# Nanobody Edits Against AmmeMemoRadiSam System Protein B

The target is AmmeMemoRadiSam system protein B from Thermococci; the sequence shown may be one domain of it.

Target sequence: MVIASTDMMHYGYAYGYMPFRARGDDLLGRIREWDFRVIQKILEFDYKGMFDEIRKMDHTMCGPGGVATAIVFSRLSGAVEAEVLHYTTSFEVSRSTDAIVGYVSIVMRKA

Starting nanobody, numbered sequentially along the chain: DVQLVESGGGLVQPGGSLRLSCAASESIFRHRMLAWYRQGPGEQRELVAVILADGLTFYADSVKGRFTISRDNAKNMVYLLMSNLRPEDTAVYYCNRSVRAPWGQGTQVTVSS

Predicted complex (target, then binder):
Amino acid sequence: MVIASTDMMHYGYAYGYMPFRARGDDLLGRIREWDFRVIQKILEFDYKGMFDEIRKMDHTMCGPGGVATAIVFSRLSGAVEAEVLHYTTSFEVSRSTDAIVGYVSIVMRKA
Amino acid sequence: DVQLVESGGGLVQPGGSLRLSCAASESIFRHRMLAWYRQGPGEQRELVAVILADGLTFYADSVKGRFTISRDNAKNMVYLLMSNLRPEDTAVYYCNRSVRAPWGQGTQVTVSS
């Protein structure tokens, strides 16, 4: 069993990264879905596709190389299932929209 | 493999609605995350919607605002409510816990003008 946890998008004026604009709770939903495009590749064990999406989106995920290593190691260890255990944003604590960071935890395991 | 049974597909006009159901065995609900996928004619299977054990959802851009995934843990069911259907939503729909897990037969949704 391998667990990968990482910071996803760094959204906001403070980061110079605002690929979309939205209001209130719709903003958090848009951020979650933006991150999901990368997360989907991780769930598929597709580390090459993960890098392709990051490049296409100019996505600000931290440590994509470490996540790719986790994918490869999990597959070599016989993992066949990947599951998002938790997703959240810094907004849940800070209540700031000037700078929002997504966070994800993903488990990769044998069946 | 026969642990997931999709149903509720059919022929519907553009703008119409359908609710898909996925009956899952008890053991699959221990795998906390469940998802809907679809495969259109000549296309690769694509992820449509995900629901986590805590109820948090994710949607592909192509279905956001039109589709709703939900679960009923007491009945071991996952649902996909599809609204404002378009011809491009025509596909076989599958539920699964992971892309490498065995797939069910799926349920055909056809949106035809």

The structures and the binding outcomes described here are all computed, so read them as model predictions and not as laboratory results.

## Round 1: Leu52→Ile/Leu56→Val/Thr57→Met/Ser98→Tyr

Q: Three of these edits fall in CDR2 and one, Ser98→Tyr, in CDR3. How does the combination compare with the starting nanobody, the first parent sequence?

A: It is a poorer predicted binder, so the parent sequence stays as it is. In the parent, Leu52 rests against the target's Val84, Leu56 against the target's Arg32 and Tyr87, and Ser98 against Glu81, while the backbone of Thr57 hydrogen-bonds to the target's Arg32. The model cannot place the edited nanobody with confidence, so there are no new contacts to compare. With four edits made together, the fault cannot be assigned to any one of them.

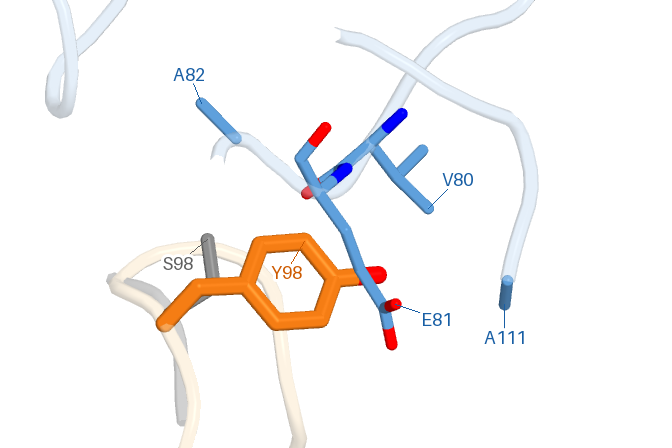
Close-up of Ser98→Tyr laid onto the earlier design's pose, with the old side chain in gray, the new one in orange, and the target's Val80, Glu81, Ala82 and Ala111 in blue. Here and below, any dashes link polar atoms that lie close in one sampled model; the text follows the consensus of the predictions, so the two can differ.

## Round 2: Leu56→Gly/Thr57→Gln/Ser98→Asn/Arg100→Asn

Q: What happens when two CDR2 residues and two CDR3 residues change, with glycine at position 56 and polar side chains at the other three?

A: The predicted effect is negative, and the parent sequence is kept. Leu56, Thr57 and Ser98 have the roles described in round 1. Arg100 lies against the target's Phe45, Arg75 and Val80, although its positive charge is close to that of Arg75. Again no trustworthy placement emerges for the edited version. Glycine has no side chain to replace leucine's contacts, which may contribute, but the edits are not separated here.

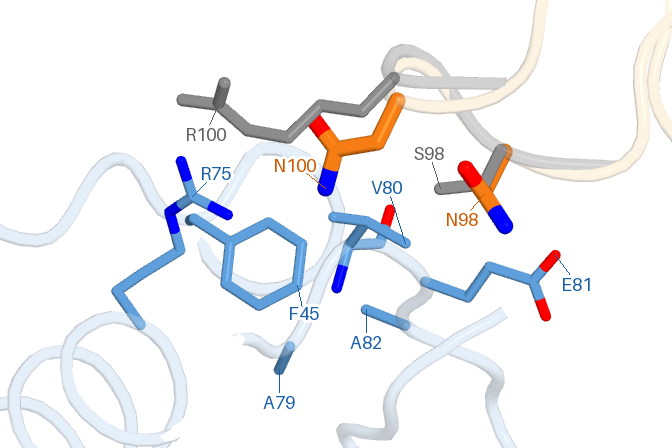
Close-up of Ser98→Asn/Arg100→Asn laid onto the earlier design's pose, with the target's Phe45, Arg75, Ala79, Val80, Glu81 and Ala82.

## Round 3: Tyr59→His

Q: Tyr59 is near the end of CDR2. Does a smaller, more polar ring there change the prediction?

A: Hardly: the edited nanobody is predicted to bind about as well as the parent sequence, which is retained. Tyr59 only grazes the target's Glu33, and His59 only grazes the target's Phe36. A side chain with so little contact probably has little influence, whichever ring it carries.

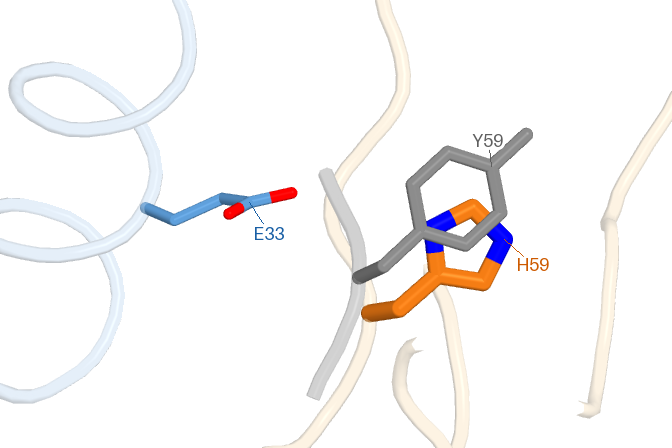
Close-up of Tyr59→His, with the target's Glu33.

## Round 4: Phe58→Ile

Q: Phe58 is another CDR2 residue. Can a branched aliphatic side chain stand in for its aromatic ring?

A: Not according to the model: this is a poorer predicted binder, and the parent sequence does not change. Phe58 packs against three target residues, Arg32, Phe36 and Tyr87. With Ile58 the model no longer settles on a reliable pose. Isoleucine is hydrophobic too, but it is smaller and has no aromatic ring, so it probably cannot cover the same three neighbors.

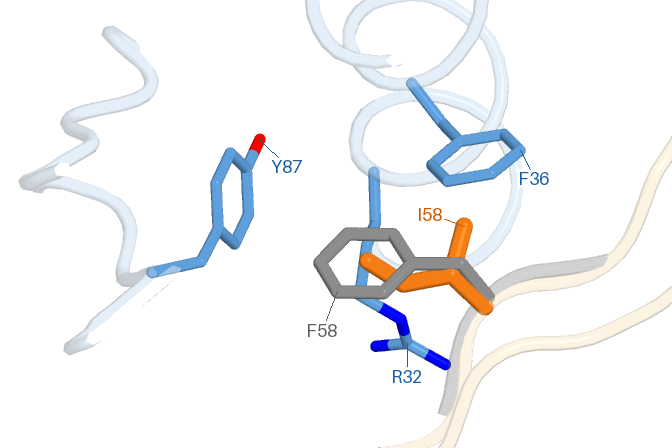
Close-up of Phe58→Ile laid onto the earlier design's pose, with the target's Arg32, Phe36 and Tyr87.

## Round 5: Ile28→Asp

Q: In CDR1, a hydrophobic residue gives way to a negatively charged one. What does the model make of it?

A: The edited nanobody is predicted to bind more tightly, and Ile28→Asp is carried forward into the parent sequence. Neither Ile28 nor Asp28 has a lasting contact with the target, so the interface does not explain the gain.

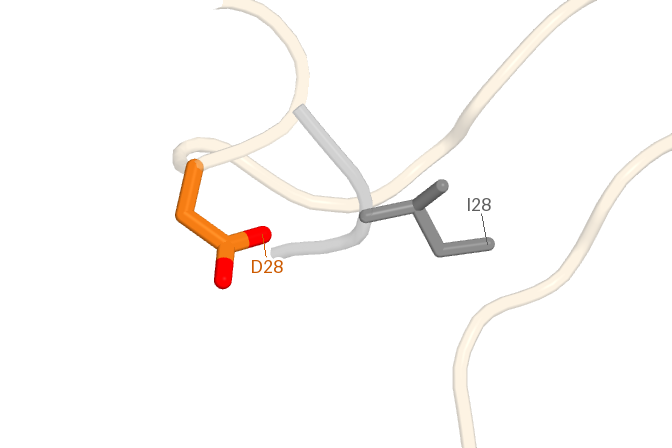
Close-up of Ile28→Asp, with the old binder laid onto the new pose and no target residue close enough to be drawn.

## Round 6: Ala101→Leu

Q: Ala101 is at the end of CDR3. What follows from giving it a much larger hydrophobic side chain?

A: This is a far better predicted binder, and Ala101→Leu joins the parent sequence. Ala101 has only a marginal contact with the target's Val80, whereas Leu101 packs against both Val80 and Glu81. The larger side chain probably buries more hydrophobic surface. The improvement comes despite two losses elsewhere: a salt bridge from the binder's Asp61 to the target's Arg37, and a hydrogen bond from Ser98 to the backbone of the target's Val80.

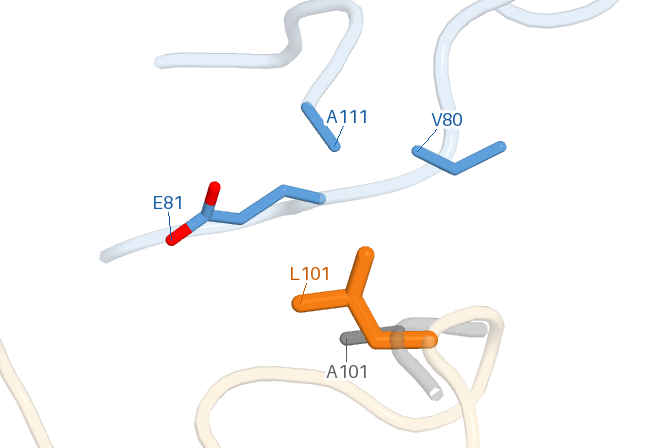
Close-up of Ala101→Leu, with the target's Val80, Glu81 and Ala111.

## Round 7: Ser98→Thr

Q: Threonine keeps serine's hydroxyl and adds one methyl group. Does CDR3 position 98 register the difference?

A: Strongly: the edited nanobody is predicted to bind much more weakly, so the parent sequence keeps Ser98. In the current parent, that serine touches the target's Glu81 and its side chain hydrogen-bonds to the backbone of the target's Ala82. Thr98 still touches Glu81 but loses the hydrogen bond, and the neighboring Leu101 loses its own packing on Glu81. The extra methyl group may be more bulk than this spot tolerates.

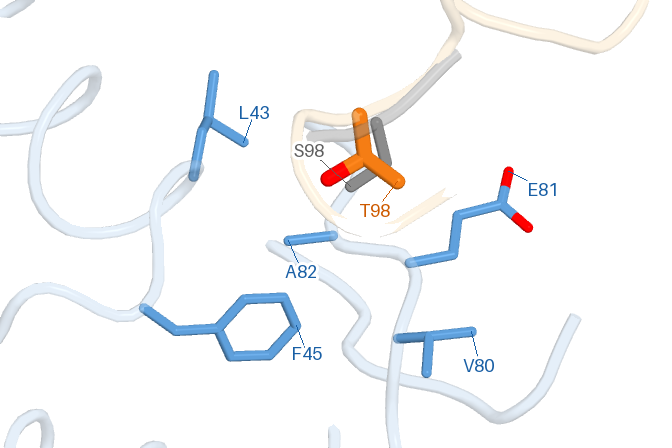
Close-up of Ser98→Thr, with the target's Leu43, Phe45, Val80, Glu81 and Ala82.

## Round 8: Thr57→Pro

Q: Thr57 is in CDR2. What does swapping it for the more rigid proline do?

A: The predicted effect is neutral, and the parent sequence continues with Thr57. Its contact comes from the backbone, which hydrogen-bonds to the target's Arg32, and Pro57 makes the same bond. With that contact preserved, a similar prediction is unsurprising.

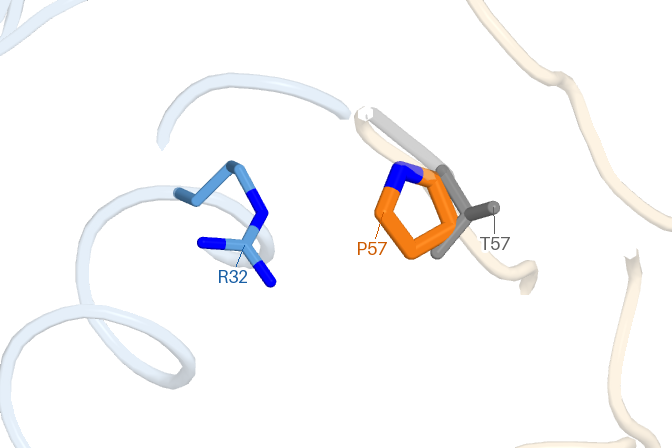
Close-up of Thr57→Pro, with the target's Arg32.

## Round 9: Leu56→Phe/Ser98→Gly/Val99→Lys/Arg100→Thr

Q: One CDR2 edit is combined with three consecutive edits in CDR3. Where does that leave the design?

A: It is a poorer predicted binder, and none of the four edits is kept. The nanobody shifts on the target. Phe56 exchanges contact with the target's Tyr87 for contact with its Phe36, while Gly98 is left with a faint touch on Glu81 and no side-chain hydrogen bond. Val99 had packed on the target's Glu44; Lys99 instead forms a backbone hydrogen bond to Glu81. Arg100 had packed on Phe45, Arg75 and Val80 and hydrogen-bonded to the backbone of Ala79, but Thr100 has no stable contact.

Elsewhere, the binder's Arg32 gains a salt bridge with the target's Glu83, but Leu47 and Val50 leave the target's Phe36, and Thr57 loses its bond to the target's Arg32. The lost contacts plausibly outweigh the new ones, though no single edit can be blamed.

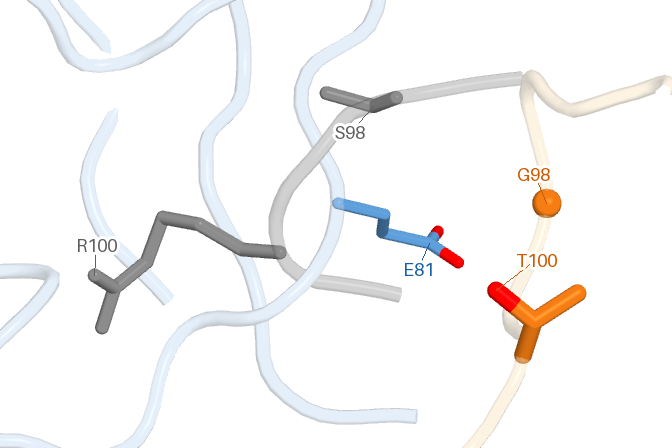
Close-up of Ser98→Gly/Arg100→Thr, with the old binder laid onto the new pose and the target's Glu81.

## Round 10: Thr57→Pro/Tyr59→His/Val99→Arg/Arg100→Leu

Q: Two edits seen earlier, Thr57→Pro and Tyr59→His, return alongside two new ones in CDR3. What is the combined result?

A: The predicted effect is positive, and all four edits enter the parent sequence. Pro57 keeps the backbone bond to the target's Arg32, and His59 still only brushes Phe36. Arg99 retains Val99's contact with the target's Glu44 and adds a salt bridge to it. Leu100 keeps the packing on Phe45, Arg75 and Val80; it gives up Arg100's hydrogen bond to the backbone of Ala79, but also its like charge near Arg75. The binder's Asp61 now packs on the target's Arg37 and forms a salt bridge with it.

Better charge matching is a likely contributor. Thr57→Pro and Tyr59→His were each neutral alone on earlier parents, which points toward the CDR3 pair without proving it.

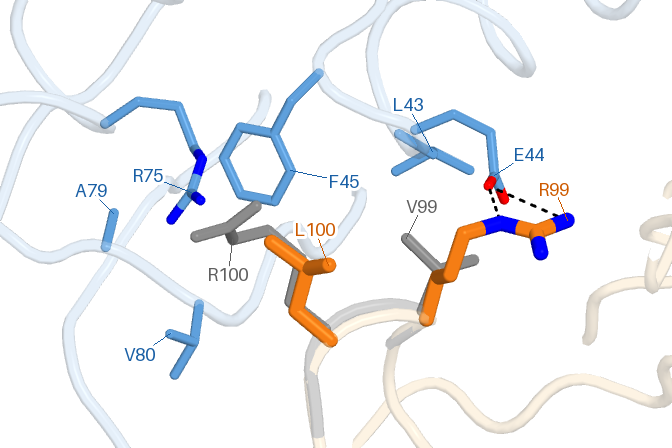
Close-up of Val99→Arg/Arg100→Leu, with the target's Leu43, Glu44, Phe45, Arg75, Ala79 and Val80.

## Round 11: Phe58→Thr

Q: Position 58 is edited again, this time to a small polar residue. How does the new parent sequence respond?

A: The edited nanobody is predicted to bind far more weakly, and Phe58 stays. Its ring still packs on the target's Arg32, Phe36 and Tyr87, and once threonine replaces it the model offers no dependable pose. Threonine is probably too small and too polar to fill the ring's place.

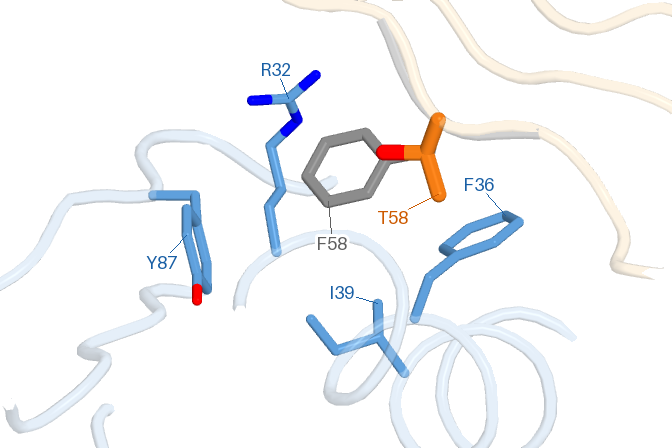
Close-up of Phe58→Thr laid onto the earlier design's pose, with the target's Arg32, Phe36, Ile39 and Tyr87.

## Round 12: Leu56→Ile/Phe58→Thr/Arg99→Lys/Leu100→Ile

Q: Phe58→Thr now comes with three conservative edits, two in CDR3 and one in CDR2. Do they alter the picture?

A: This too is a much poorer predicted binder, and the parent sequence is unchanged. The contacts at stake are Leu56 on the target's Arg32 and Tyr87, Phe58 on those two and Phe36, Arg99 with Glu44, and Leu100 on Phe45, Arg75 and Val80. None can be traced afterward, because the predicted placement is unreliable. Phe58→Thr alone gave a similarly large drop, so the effects of the other three remain unknown.

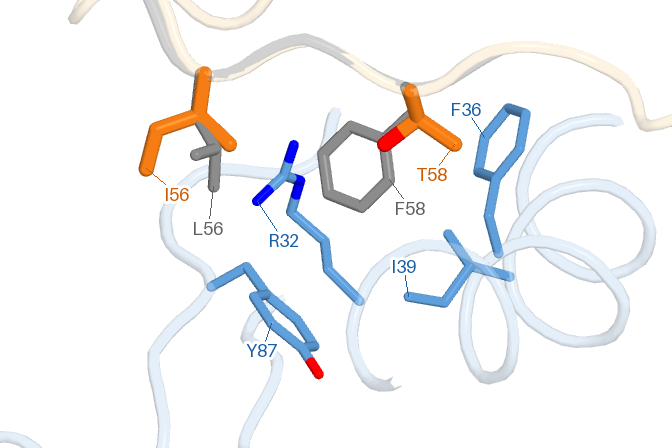
Close-up of Leu56→Ile/Phe58→Thr laid onto the earlier design's pose, with the target's Arg32, Phe36, Ile39 and Tyr87.

## Round 13: Ser98→Leu

Q: Leucine at position 101 was tested in round 6. What does leucine do at position 98, in the same loop?

A: Here the predicted effect is strongly negative, and Ser98 remains in the parent sequence. Serine touches the target's Glu81 and hydrogen-bonds through its side chain to the backbone of Ala82. The model finds no convincing pose with Leu98. Leucine is bulkier and cannot make that hydrogen bond, and either difference could matter.

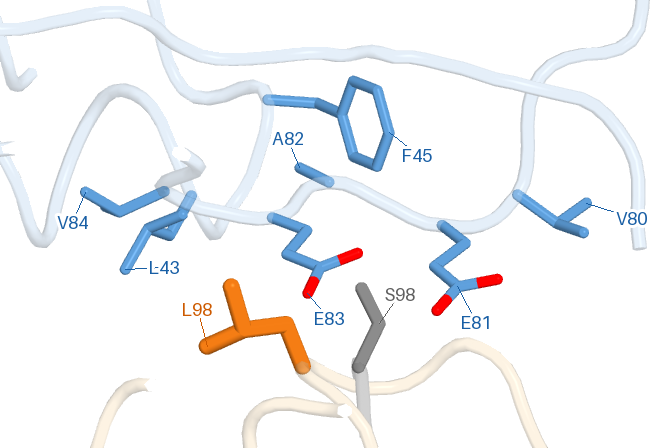
Close-up of Ser98→Leu laid onto the earlier design's pose, with the target's Leu43, Phe45, Val80, Glu81, Ala82, Glu83 and Val84.

## Round 14: Val50→Ile

Q: Val50, at the start of CDR2, gains a single extra carbon. Is that enough to matter?

A: It is: the edited nanobody is predicted to bind more weakly, and Val50 is kept. Both valine and isoleucine pack on the target's Phe36, so the listed contacts do not explain the decline.

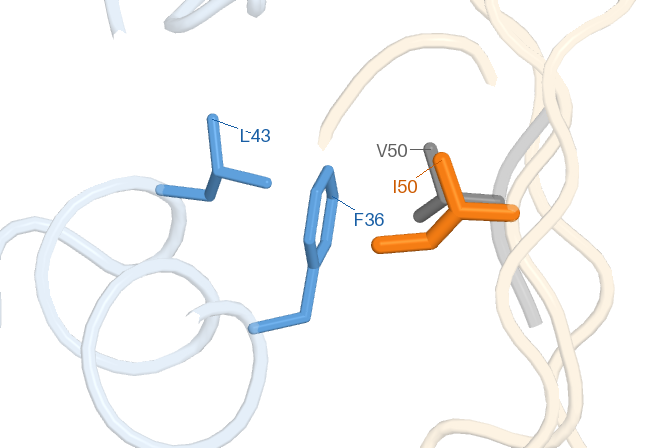
Close-up of Val50→Ile, with the target's Phe36 and Leu43.

## Round 15: Arg32→Tyr/Leu52→Ala/Arg99→Tyr/Leu101→Met

Q: This set spans all three CDRs and replaces two of the binder's arginines with tyrosine. What is the outcome?

A: It is a far poorer predicted binder, and the parent sequence stands. The binder's Arg32 forms a salt bridge with the target's Glu81, and its Arg99 forms one with Glu44. Leu52 packs on Val84, and Leu101 on Val80 and Glu81. No confident placement survives the edits. Uncharged tyrosine cannot form either salt bridge, a plausible part of the loss, but the four effects are not isolated.

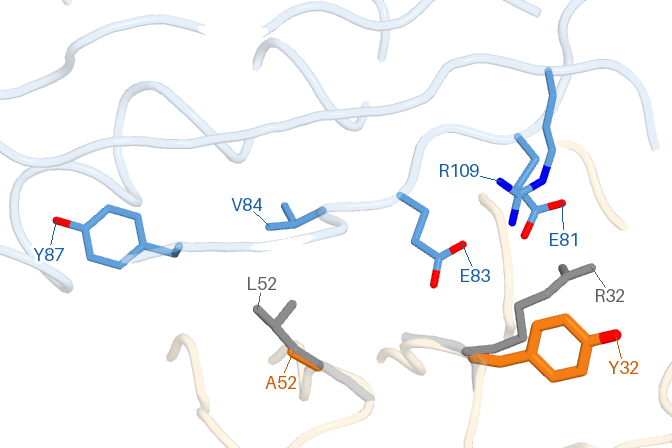
Close-up of Arg32→Tyr/Leu52→Ala laid onto the earlier design's pose, with the target's Glu81, Glu83, Val84, Tyr87 and Arg109.

## Round 16: Leu52→Tyr

Q: Leu52 is now edited alone, to a large aromatic residue with a hydroxyl. Can CDR2 accommodate it?

A: Apparently not in the same arrangement: the edited nanobody is predicted to bind much more weakly, and Leu52 stays. Leucine packs on the target's Val84. Tyr52 instead appears in a different pose, against Phe45 and Arg75, with its side chain hydrogen-bonded to the backbone of Ala79. Tyrosine is probably too large for leucine's place, and its new contacts do not rescue the prediction.

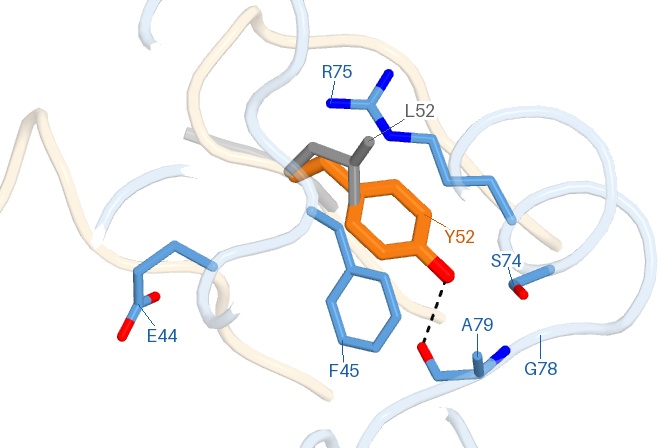
Close-up of Leu52→Tyr, with the old binder laid onto the new pose and the target's Glu44, Phe45, Ser74, Arg75, Gly78 and Ala79.

## The Final Design

The best design overall is the parent sequence reached in round 10. It carries Ile28→Asp/Thr57→Pro/Tyr59→His/Val99→Arg/Arg100→Leu/Ala101→Leu and is a far better predicted binder than the starting nanobody.

Final sequence: DVQLVESGGGLVQPGGSLRLSCAASESDFRHRMLAWYRQGPGEQRELVAVILADGLPFHADSVKGRFTISRDNAKNMVYLLMSNLRPEDTAVYYCNRSRLLPWGQGTQVTVSS

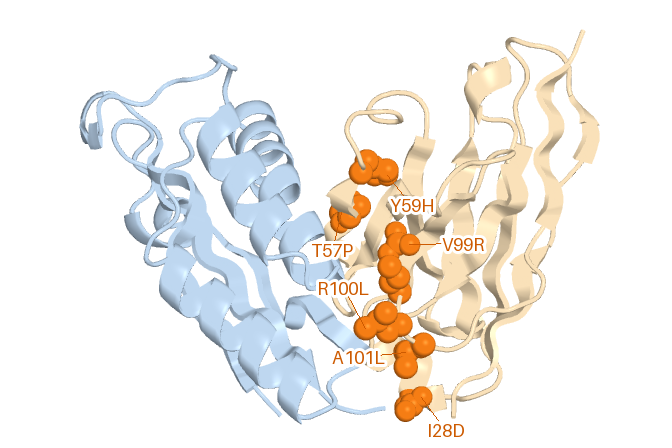
The whole final complex, with the target in pale blue, the binder in pale orange, and the side chains that differ from the start as orange spheres.

## What This Target Wants From a Binder

The predictions favor an aromatic ring at position 58, over the target's Arg32, Phe36 and Tyr87; isoleucine and threonine both do worse there alone. They favor a small serine at 98, where threonine and leucine each cause a large predicted loss, and where tyrosine, asparagine and glycine appear only in losing combinations.

Leucine at 101 has the clearest support of any hydrophobic edit, reaching Val80 and Glu81. Leucine at 52 suits Val84 better than tyrosine does, and valine at 50 is preferred over isoleucine, for reasons the contacts leave open. Leucine at 56 also looks worth keeping, though its replacements were never tested alone.

Charge should complement the target's. Arginine at 99 faces Glu44 and leucine at 100 avoids a like charge near Arg75, but both arrived in one combined edit, so their separate worth is uncertain. The binder's Arg32, Arg97 and Lys64 also form salt bridges, with the target's Glu81, Glu81 and Glu33 respectively; of these, only Arg32 was edited, and only in company.

Positions 57 and 59 look tolerant of the single edits tried, proline and histidine. Aspartate at 28 helps in the model without touching the target. The main things to avoid are shrinking the ring at 58, adding bulk at 98, and forcing a large side chain into position 52.